Antibody Fv variants against a bacterial toxin

Target, a bacterial toxin (residues unprefixed): MPRFHLTRAAADDLTAIFLEGIEQFGLPQADAYHEGLSAIFAFLADYPHAARLREEISPPVRVHPYKAHLVIYDVGNEGEVIILRVRHGREDWTSSNYDG

Starting Fv (heavy chain H: and light chain L:, each numbered sequentially): VH: EVQLLESGGGLVQPGGSLRLSCAASGFTFSSFEMSWVRQAPGKGLEWVSSIWRNNGDTYYADSVKGRFTISRDNSKNTLYLQMNSLRAEDTAVYYCARFTFWPTPNPDDEDVWGQGTTVTVSS VL: QAVLTQPASLSASPGASASLTCTLRSGISVSLYFIYWYQQKPGSPPQYLLRYLTDSLKQQGSGVPSRFSGSKDASANAGILLISGLQSEDEADYYCMIYHNSRQVFGGGTKLTVL

Predicted starting complex, target first:
Amino acid sequence: MPRFHLTRAAADDLTAIFLEGIEQFGLPQADAYHEGLSAIFAFLADYPHAARLREEISPPVRVHPYKAHLVIYDVGNEGEVIILRVRHGREDWTSSNYDG
Amino acid sequence: EVQLLESGGGLVQPGGSLRLSCAASGFTFSSFEMSWVRQAPGKGLEWVSSIWRNNGDTYYADSVKGRFTISRDNSKNTLYLQMNSLRAEDTAVYYCARFTFWPTPNPDDEDVWGQGTTVTVSS
Amino acid sequence: QAVLTQPASLSASPGASASLTCTLRSGISVSLYFIYWYQQKPGSPPQYLLRYLTDSLKQQGSGVPSRFSGSKDASANAGILLISGLQSEDEADYYCMIYHNSRQVFGGGTKLTVL
Repeated sequence: MPRFHLTRAAADDLTAIFLEGIEQFGLPQADAYHEGLSAIFAFLADYPHAARLREEISPPVRVHPYKAHLVIYDVGNEGEVIILRVRHGREDWTSSNYDG
Repeated sequence: EVQLLESGGGLVQPGGSLRLSCAASGFTFSSFEMSWVRQAPGKGLEWVSSIWRNNGDTYYADSVKGRFTISRDNSKNTLYLQMNSLRAEDTAVYYCARFTFWPTPNPDDEDVWGQGTTVTVSS
Repeated sequence: QAVLTQPASLSASPGASASLTCTLRSGISVSLYFIYWYQQKPGSPPQYLLRYLTDSLKQQGSGVPSRFSGSKDASANAGILLISGLQSEDEADYYCMIYHNSRQVFGGGTKLTVL
């Protein structure tokens, strides 16, 4: 089974997204958004190279969009997907620490 | 099967040093943050230190900062804890652990603890 | 003041329920944190039981019986580990944990005795 896991920083990002989603839009909307993000993680686990390696970013990372957010990830030496961050597309995510 | 096995514990005098090792198997070691957690005799669990994957950042409890150094050798699937300037209050069982931070469908992503290695700091 | 506070001991009868609390320090809201729970038997390392953020975001450890469950009591600012249908093998130390300020913080642990 293709595998993925989240760094501590990515888990913190998702917790904030989920809880803010409940506050702003209610539980059904927050659940749907979380299910969509989870589906993206599963998709990336099946297709780790779906996004190109962004070598202009240091360290280089891969970026895949989902609605208002960007899934920032890396591919490990055995093909596993590591979700590094999930940042809002309007943020300056290129300066964030991705090695988690 | 995910396994963690600590070694390197023993009896040491105050002010001495020890280096603990943790051999990891059953998962891609280089992709995970790793941690040390200790437990003094008859006491609770105390987080000691964590290290991010691939030469990532290191984090320390205030009680050990400046005296302990966490490191990893991803080519050997091994986590280390160098303990210097040891004190009596460092006496504990030291556990190697791999914690995960978000639920996934994969049951192999649950938290894993080693069996522990005992450090005794005594004159 | 400790970040997490657990009662030192709790006793309950076989077949009853035990409710173990993990209270967060004033100024730290339980609603914002995954609460992790671990069981430790004498002479053994801790074992992961479950983690709980909300009813929609939680995870039971593999092999952990469904009679173990997590919840929160917002008015008490506490995470709750509920063990129903208590069995003698549930006698153990129970620890809660959160990630706070980039650190792992454990509660002091509760010794559960099944009389």

All structures and effects on binding described here are computed predictions, not laboratory measurements.

1. What does H:p.Ser31Asn/H:p.Trp102Phe, in CDR-H1 and CDR-H3, do to the starting design? Result: Predicted binding is greatly reduced, and the start remains the parent. There, H:Ser31 hydrogen-bonds to His5 and Glu80, while H:Trp102 lies against Leu6, Ala11, Leu14, Thr15 and His34. The variant cannot be placed reliably. A smaller ring may fill this largely nonpolar patch poorly, but either mutation could be responsible.

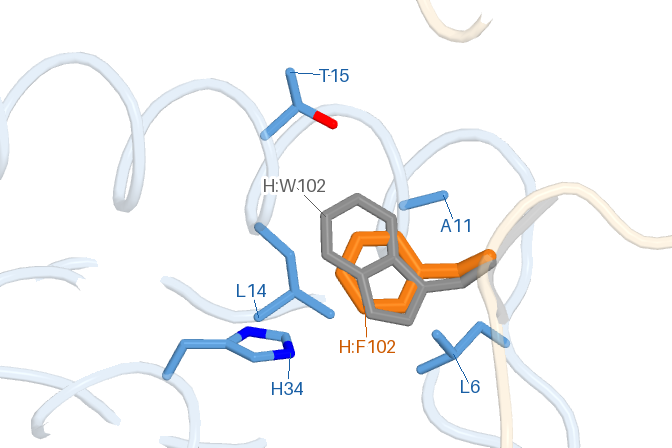
H:p.Trp102Phe, with the old side chain gray, the new one orange, and target residues Leu6, Ala11, Leu14, Thr15 and His34 blue. These views use one predicted model apiece and draw its polar contacts as dashes; the text follows the consensus of the predictions, so the two can differ.

2. How does L:p.Leu57Phe, in CDR-L2, compare with the parent? Result: It ranks far lower. L:Leu57 rests against the helical residues Phe18 and His34, and with phenylalanine the model finds no dependable binding arrangement. Both side chains are hydrophobic, so the ring's size or shape is the likely difficulty.

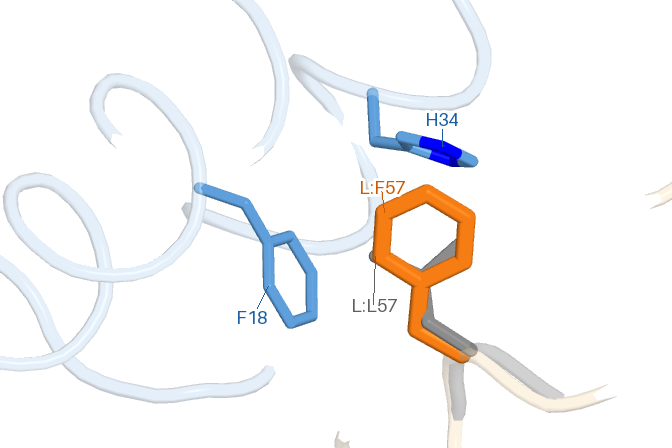
L:p.Leu57Phe beside target Phe18 and His34.

3. What follows from H:p.Asn106Asp/L:p.Leu53Phe, in CDR-H3 and CDR-L2? Result: The pair is predicted to weaken binding sharply. H:Asp106 presses against Arg3, which asparagine only grazes, and L:Phe53 extends the leucine's Thr15 contact to Phe18 and Leu19. Elsewhere, H:Thr28 loses its hydrogen bond to Glu78. The added packing may come at the cost of the wider fit.

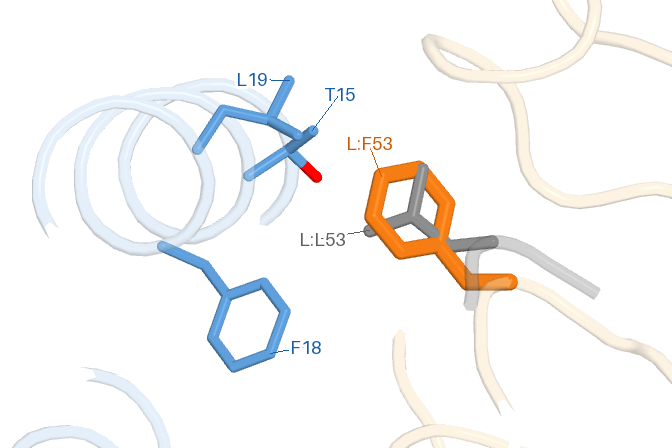
L:p.Leu53Phe with target Thr15, Phe18 and Leu19.

4. What is the effect of H:p.Trp52Glu in CDR-H2? Result: Predicted binding is improved, and this variant becomes the parent. H:Trp52 lies against Asn97, Asp99 and Gly100 at the target's C-terminus, whereas glutamate only brushes Asp99 and Gly100. A bulky aromatic may suit this polar tail poorly, although the contacts alone do not explain the gain.

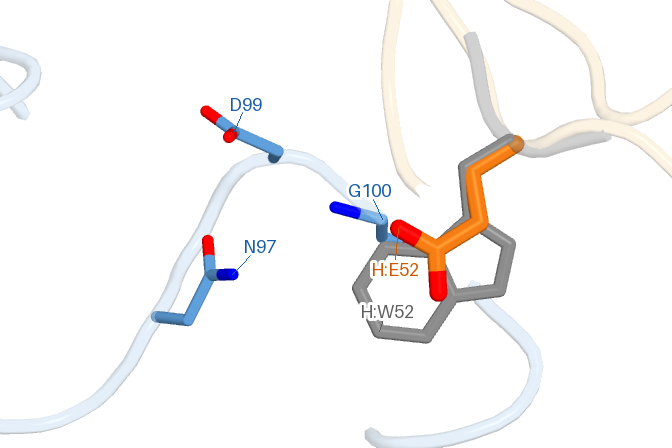
H:p.Trp52Glu near target Asn97, Asp99 and Gly100.

5. How does H:p.Asn106Ile/L:p.Ser102Asn, in CDR-H3 and CDR-L3, fare? Result: It ranks far lower than the parent. H:Ile106 stays peripheral, skimming Pro2 and Arg3. The backbone hydrogen bond from L:Ser102 to Arg8 disappears, as does the salt bridge from H:Asp109 to Arg3. These polar losses may explain the drop, though neither mutation is tested alone.

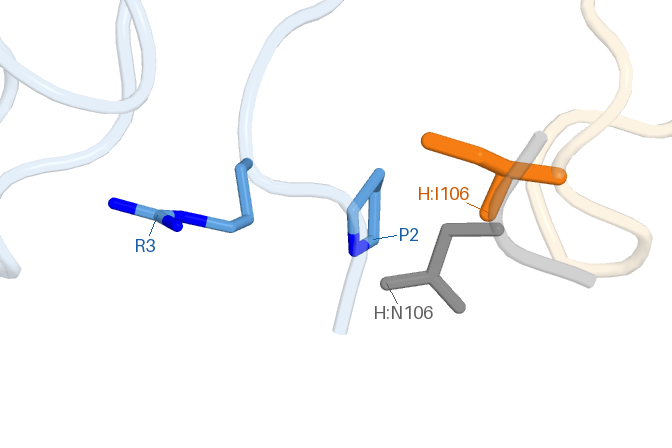
H:p.Asn106Ile near target Pro2 and Arg3.

6. What happens with H:p.Arg53Asn/L:p.Gln104Trp, in CDR-H2 and CDR-L3? Result: The pair is predicted to strengthen binding and is carried into the new parent. H:Arg53 forms a salt bridge with Asp74, touches Leu84 and hydrogen-bonds to the Tyr98 backbone; asparagine keeps none of this. L:Trp104 just reaches Arg8, where glutamine makes no lasting contact. Meanwhile H:Glu52 settles against Arg8 and H:Phe101 gains Leu6 and Ala11, while H:Trp102 leaves Ala11 and Thr15 and H:Ser31 leaves Ile82. The benefit may lie in this reseating, and cannot be assigned to either mutation.

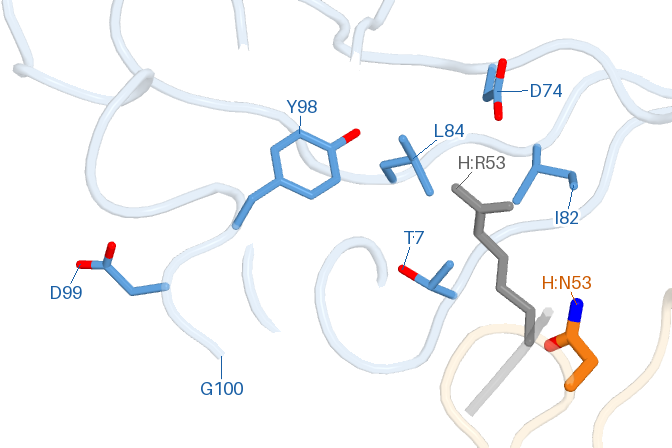
H:p.Arg53Asn with target residues including Asp74, Leu84 and Tyr98.

7. Where does L:p.Leu57Ile, in CDR-L2, rank? Result: About level with the parent, which is retained. Isoleucine keeps the His34 contact and adds Glu35. Together with variant 2, this suggests that the site accepts a medium aliphatic side chain more readily than an aromatic ring.

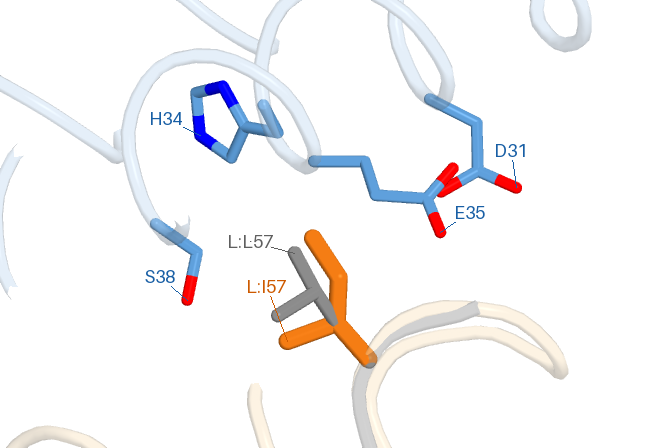
L:p.Leu57Ile with target Asp31, His34, Glu35 and Ser38.

8. What does L:p.Ser56Glu/L:p.Tyr99Ile, in CDR-L2 and CDR-L3, do? Result: It is predicted to impair binding severely. In the parent, L:Ser56 hydrogen-bonds to Asp31, and L:Tyr99 to Arg8 and Asp12. No trustworthy complex emerges for the variant. Glutamate would put negative charge beside Asp31, and isoleucine lacks tyrosine's hydroxyl and reach, so either could contribute.

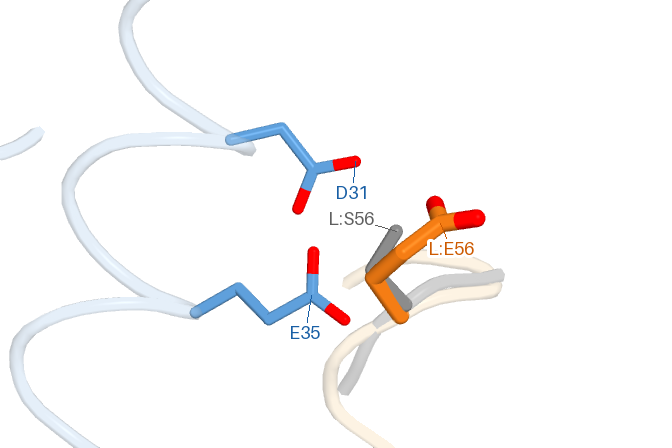
L:p.Ser56Glu laid onto the parent's pose, with target Asp31 and Glu35.

9. How does H:p.Pro103Ile/L:p.Ser31Phe, in CDR-H3 and CDR-L1, compare? Result: Predicted binding is essentially unchanged, and the parent stays. H:Ile103, like proline, only grazes Phe4, and also brushes Ser38. L:Phe31 trades faint contacts with Phe18 and Ile22 for packing against Leu27, and L:Leu57 picks up Glu35. The extra contact brings no evident net benefit.

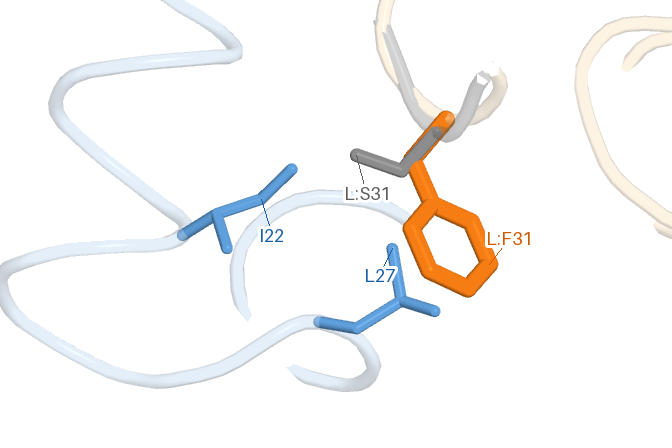
L:p.Ser31Phe with target Ile22 and Leu27.

10. What follows from H:p.Thr28His/H:p.Trp102Val, in CDR-H1 and CDR-H3? Result: Predicted binding is greatly reduced. H:His28 keeps the Glu78 contact and adds a hydrogen bond to Glu80. In the parent, H:Trp102 nestles among Phe4, Leu6, Leu14, His34 and Phe41 and hydrogen-bonds to Ser38; valine retains only Leu6. Vacating this mostly hydrophobic pocket is the likelier cause, though it is not isolated.

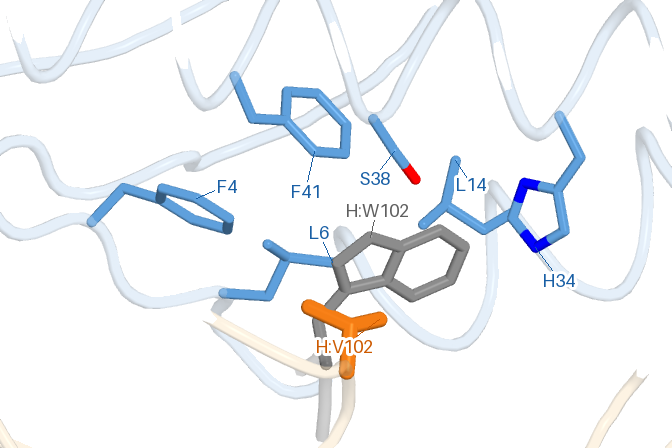
H:p.Trp102Val with target Phe4, Leu6, Leu14, His34, Ser38 and Phe41.

11. What is the effect of H:p.Trp102Ser/H:p.Pro103Ile, adjacent in CDR-H3? Result: The variant ranks far lower. Serine scarcely reaches Leu6 and gives up the rest of the tryptophan's pocket, while H:Ile103 moves against Leu14 and Ser38. H:Asp109 loses its Arg3 salt bridge, and L:Leu32 loses Phe18. A neighboring isoleucine apparently cannot stand in for the indole ring.

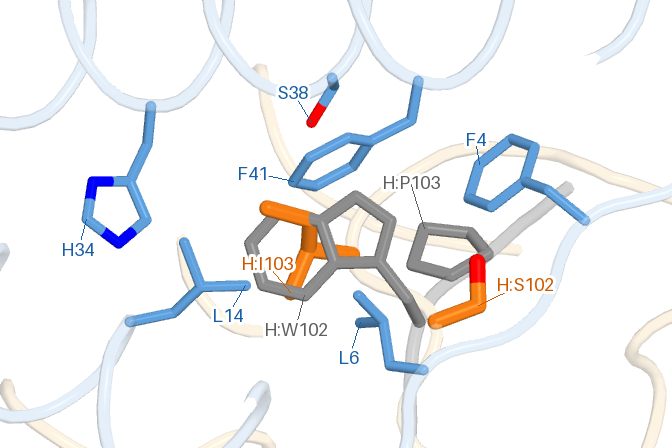
H:p.Trp102Ser/H:p.Pro103Ile with target Phe4, Leu6, Leu14, His34, Ser38 and Phe41.

12. How does H:p.Tyr59Phe, in CDR-H2, fare? Result: It ranks about the same, so the parent is kept. Both rings lie against Arg8. Since only the hydroxyl is removed, that group appears to contribute little here.

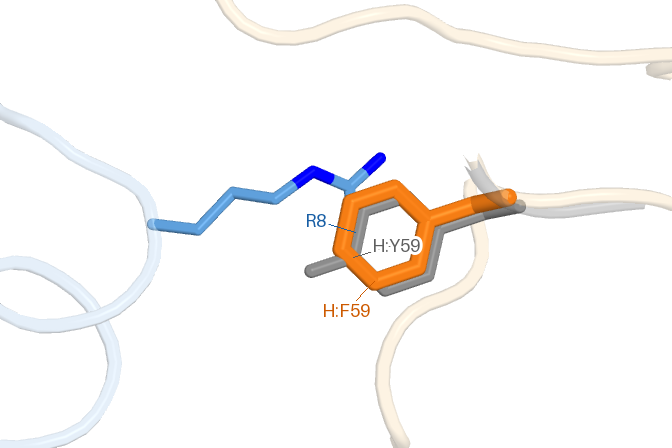
H:p.Tyr59Phe beside target Arg8.

13. What happens with H:p.Phe101Met/H:p.Trp102Val in CDR-H3? Result: The pair is predicted to weaken binding greatly. In the parent, H:Phe101 covers Leu6, Thr7, Arg8 and Ala11, next to the H:Trp102 pocket. The variant's placement is too uncertain to assign contacts. Both replacements are hydrophobic, suggesting that this loop also depends on side-chain size and shape.

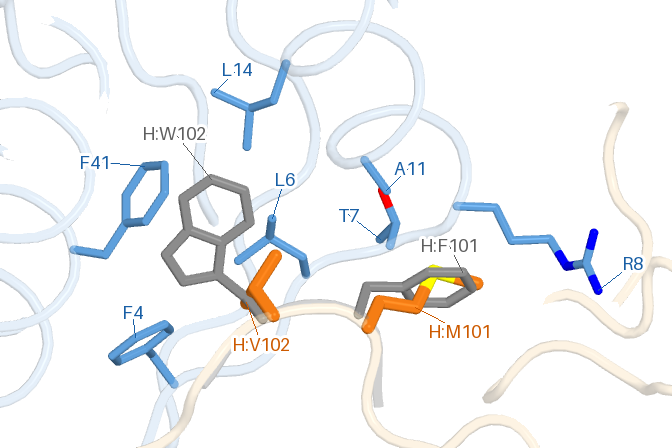
H:p.Phe101Met/H:p.Trp102Val laid onto the parent's pose, with target residues including Phe4, Leu6, Arg8 and Leu14.

14. Where does H:p.Glu52Ser/L:p.Thr54Tyr, in CDR-H2 and CDR-L2, rank? Result: Far lower than the parent. H:Glu52 lies against Arg8, but serine has no persistent target contact. L:Thr54 hydrogen-bonds to Asp31; tyrosine bonds to that residue's backbone and also reaches Phe18. Lost negative charge near Arg8 or added bulk near Asp31 could account for the drop.

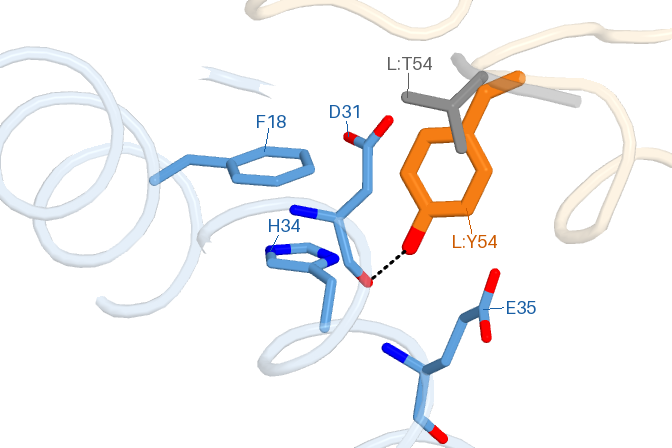
L:p.Thr54Tyr with target Phe18, Asp31, His34 and Glu35.

15. What does H:p.Asn54His/H:p.Phe101Asp, in CDR-H2 and CDR-H3, do? Result: Predicted binding is sharply reduced, with no reliable model of the complex. H:Asn54 has no stable partner on the target, so suspicion falls on the loss of H:Phe101. Aspartate would replace its ring with a charge beside nonpolar Leu6 and Ala11, a cost that nearby Arg8 may not offset.

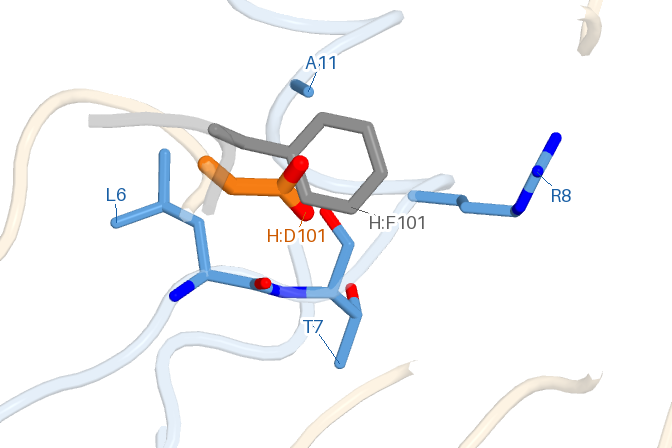
H:p.Phe101Asp laid onto the parent's pose, with target Leu6, Thr7, Arg8 and Ala11.

16. How does H:p.Phe101Trp/L:p.Ser56Lys, in CDR-H3 and CDR-L2, compare? Result: It ranks lower. Tryptophan touches the same residues as phenylalanine, while L:Lys56 exchanges the Asp31 hydrogen bond for packing there and a salt bridge with Glu35. H:Glu52 gains a hydrogen bond to the Arg8 backbone, but L:Tyr99 loses its bond to Asp12. The larger side chains may disturb polar contacts that the new ones do not fully replace.

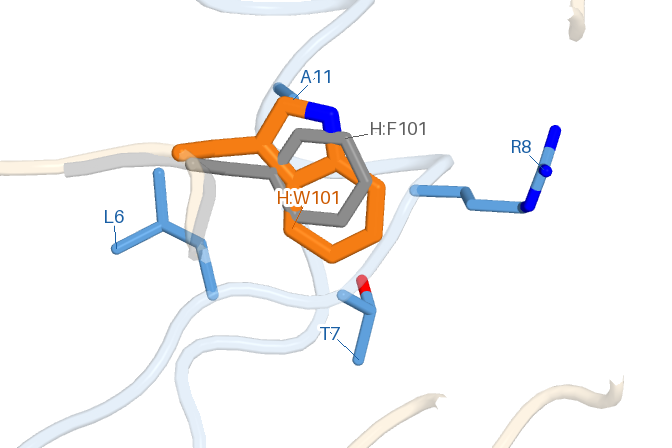
H:p.Phe101Trp with target Leu6, Thr7, Arg8 and Ala11.

17. What follows from L:p.Leu32Ile/L:p.Arg103Ile, in CDR-L1 and CDR-L3? Result: Predicted binding is about unchanged, and the parent stands. L:Ile32 preserves the hydrophobic contact with Phe18 and Leu19 and adds Thr15, while L:Ile103, like arginine, only skims Arg8. The salt bridge from H:Asp109 to Arg3 is lost, so its loss alone probably does not explain variants 5 and 11.

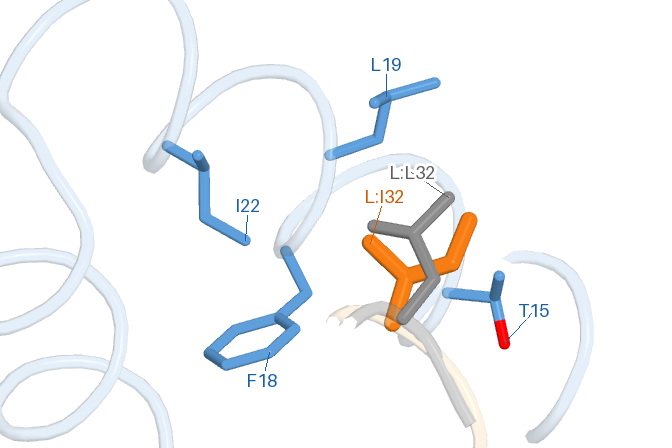
L:p.Leu32Ile with target Thr15, Phe18, Leu19 and Ile22.

The best design overall is variant 6, which carries H:p.Trp52Glu/H:p.Arg53Asn/L:p.Gln104Trp. It ranks far higher than the start, and its interface is predicted with confidence.

Its sequence: VH: EVQLLESGGGLVQPGGSLRLSCAASGFTFSSFEMSWVRQAPGKGLEWVSSIENNNGDTYYADSVKGRFTISRDNSKNTLYLQMNSLRAEDTAVYYCARFTFWPTPNPDDEDVWGQGTTVTVSS VL: QAVLTQPASLSASPGASASLTCTLRSGISVSLYFIYWYQQKPGSPPQYLLRYLTDSLKQQGSGVPSRFSGSKDASANAGILLISGLQSEDEADYYCMIYHNSRWVFGGGTKLTVL

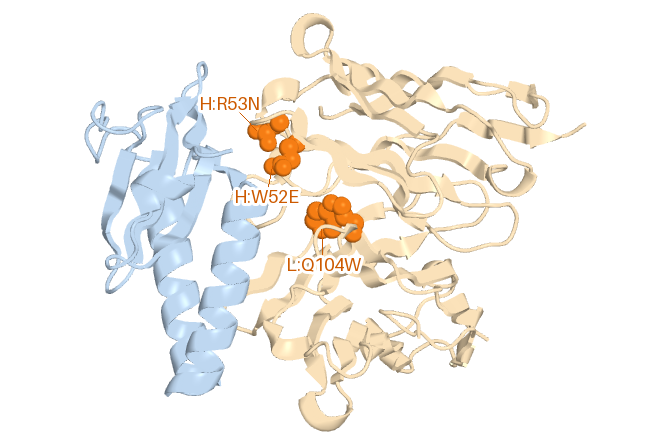
The whole final complex, target pale blue and binder pale orange, with side chains that differ from the start as orange spheres.

Against this target, the predictions favor an aromatic core in CDR-H3: H:Trp102 in the pocket lined by Phe4, Leu6, Leu14 and Phe41, and H:Phe101 across Leu6 and Ala11. Every variant altering either ranks lower, although each carries a second mutation. Around Arg8, they favor acidic H:Glu33 and H:Glu52, a ring at H:59 with or without its hydroxyl, and hydrogen bonds from L:Tyr99 and the L:Ser102 backbone. H:Asn53 and L:Trp104 are favored as a pair despite making little direct contact.

Along the target's helices, the predictions favor small hydrogen-bonding side chains at L:54 and L:56 facing Asp31, and leucine or isoleucine at L:32 and L:57. They argue against tryptophan at H:52 and phenylalanine at L:57 and, on the weaker evidence of paired mutations, against shrinking the CDR-H3 aromatics or enlarging L:53, L:54 or L:56, even where that adds contacts.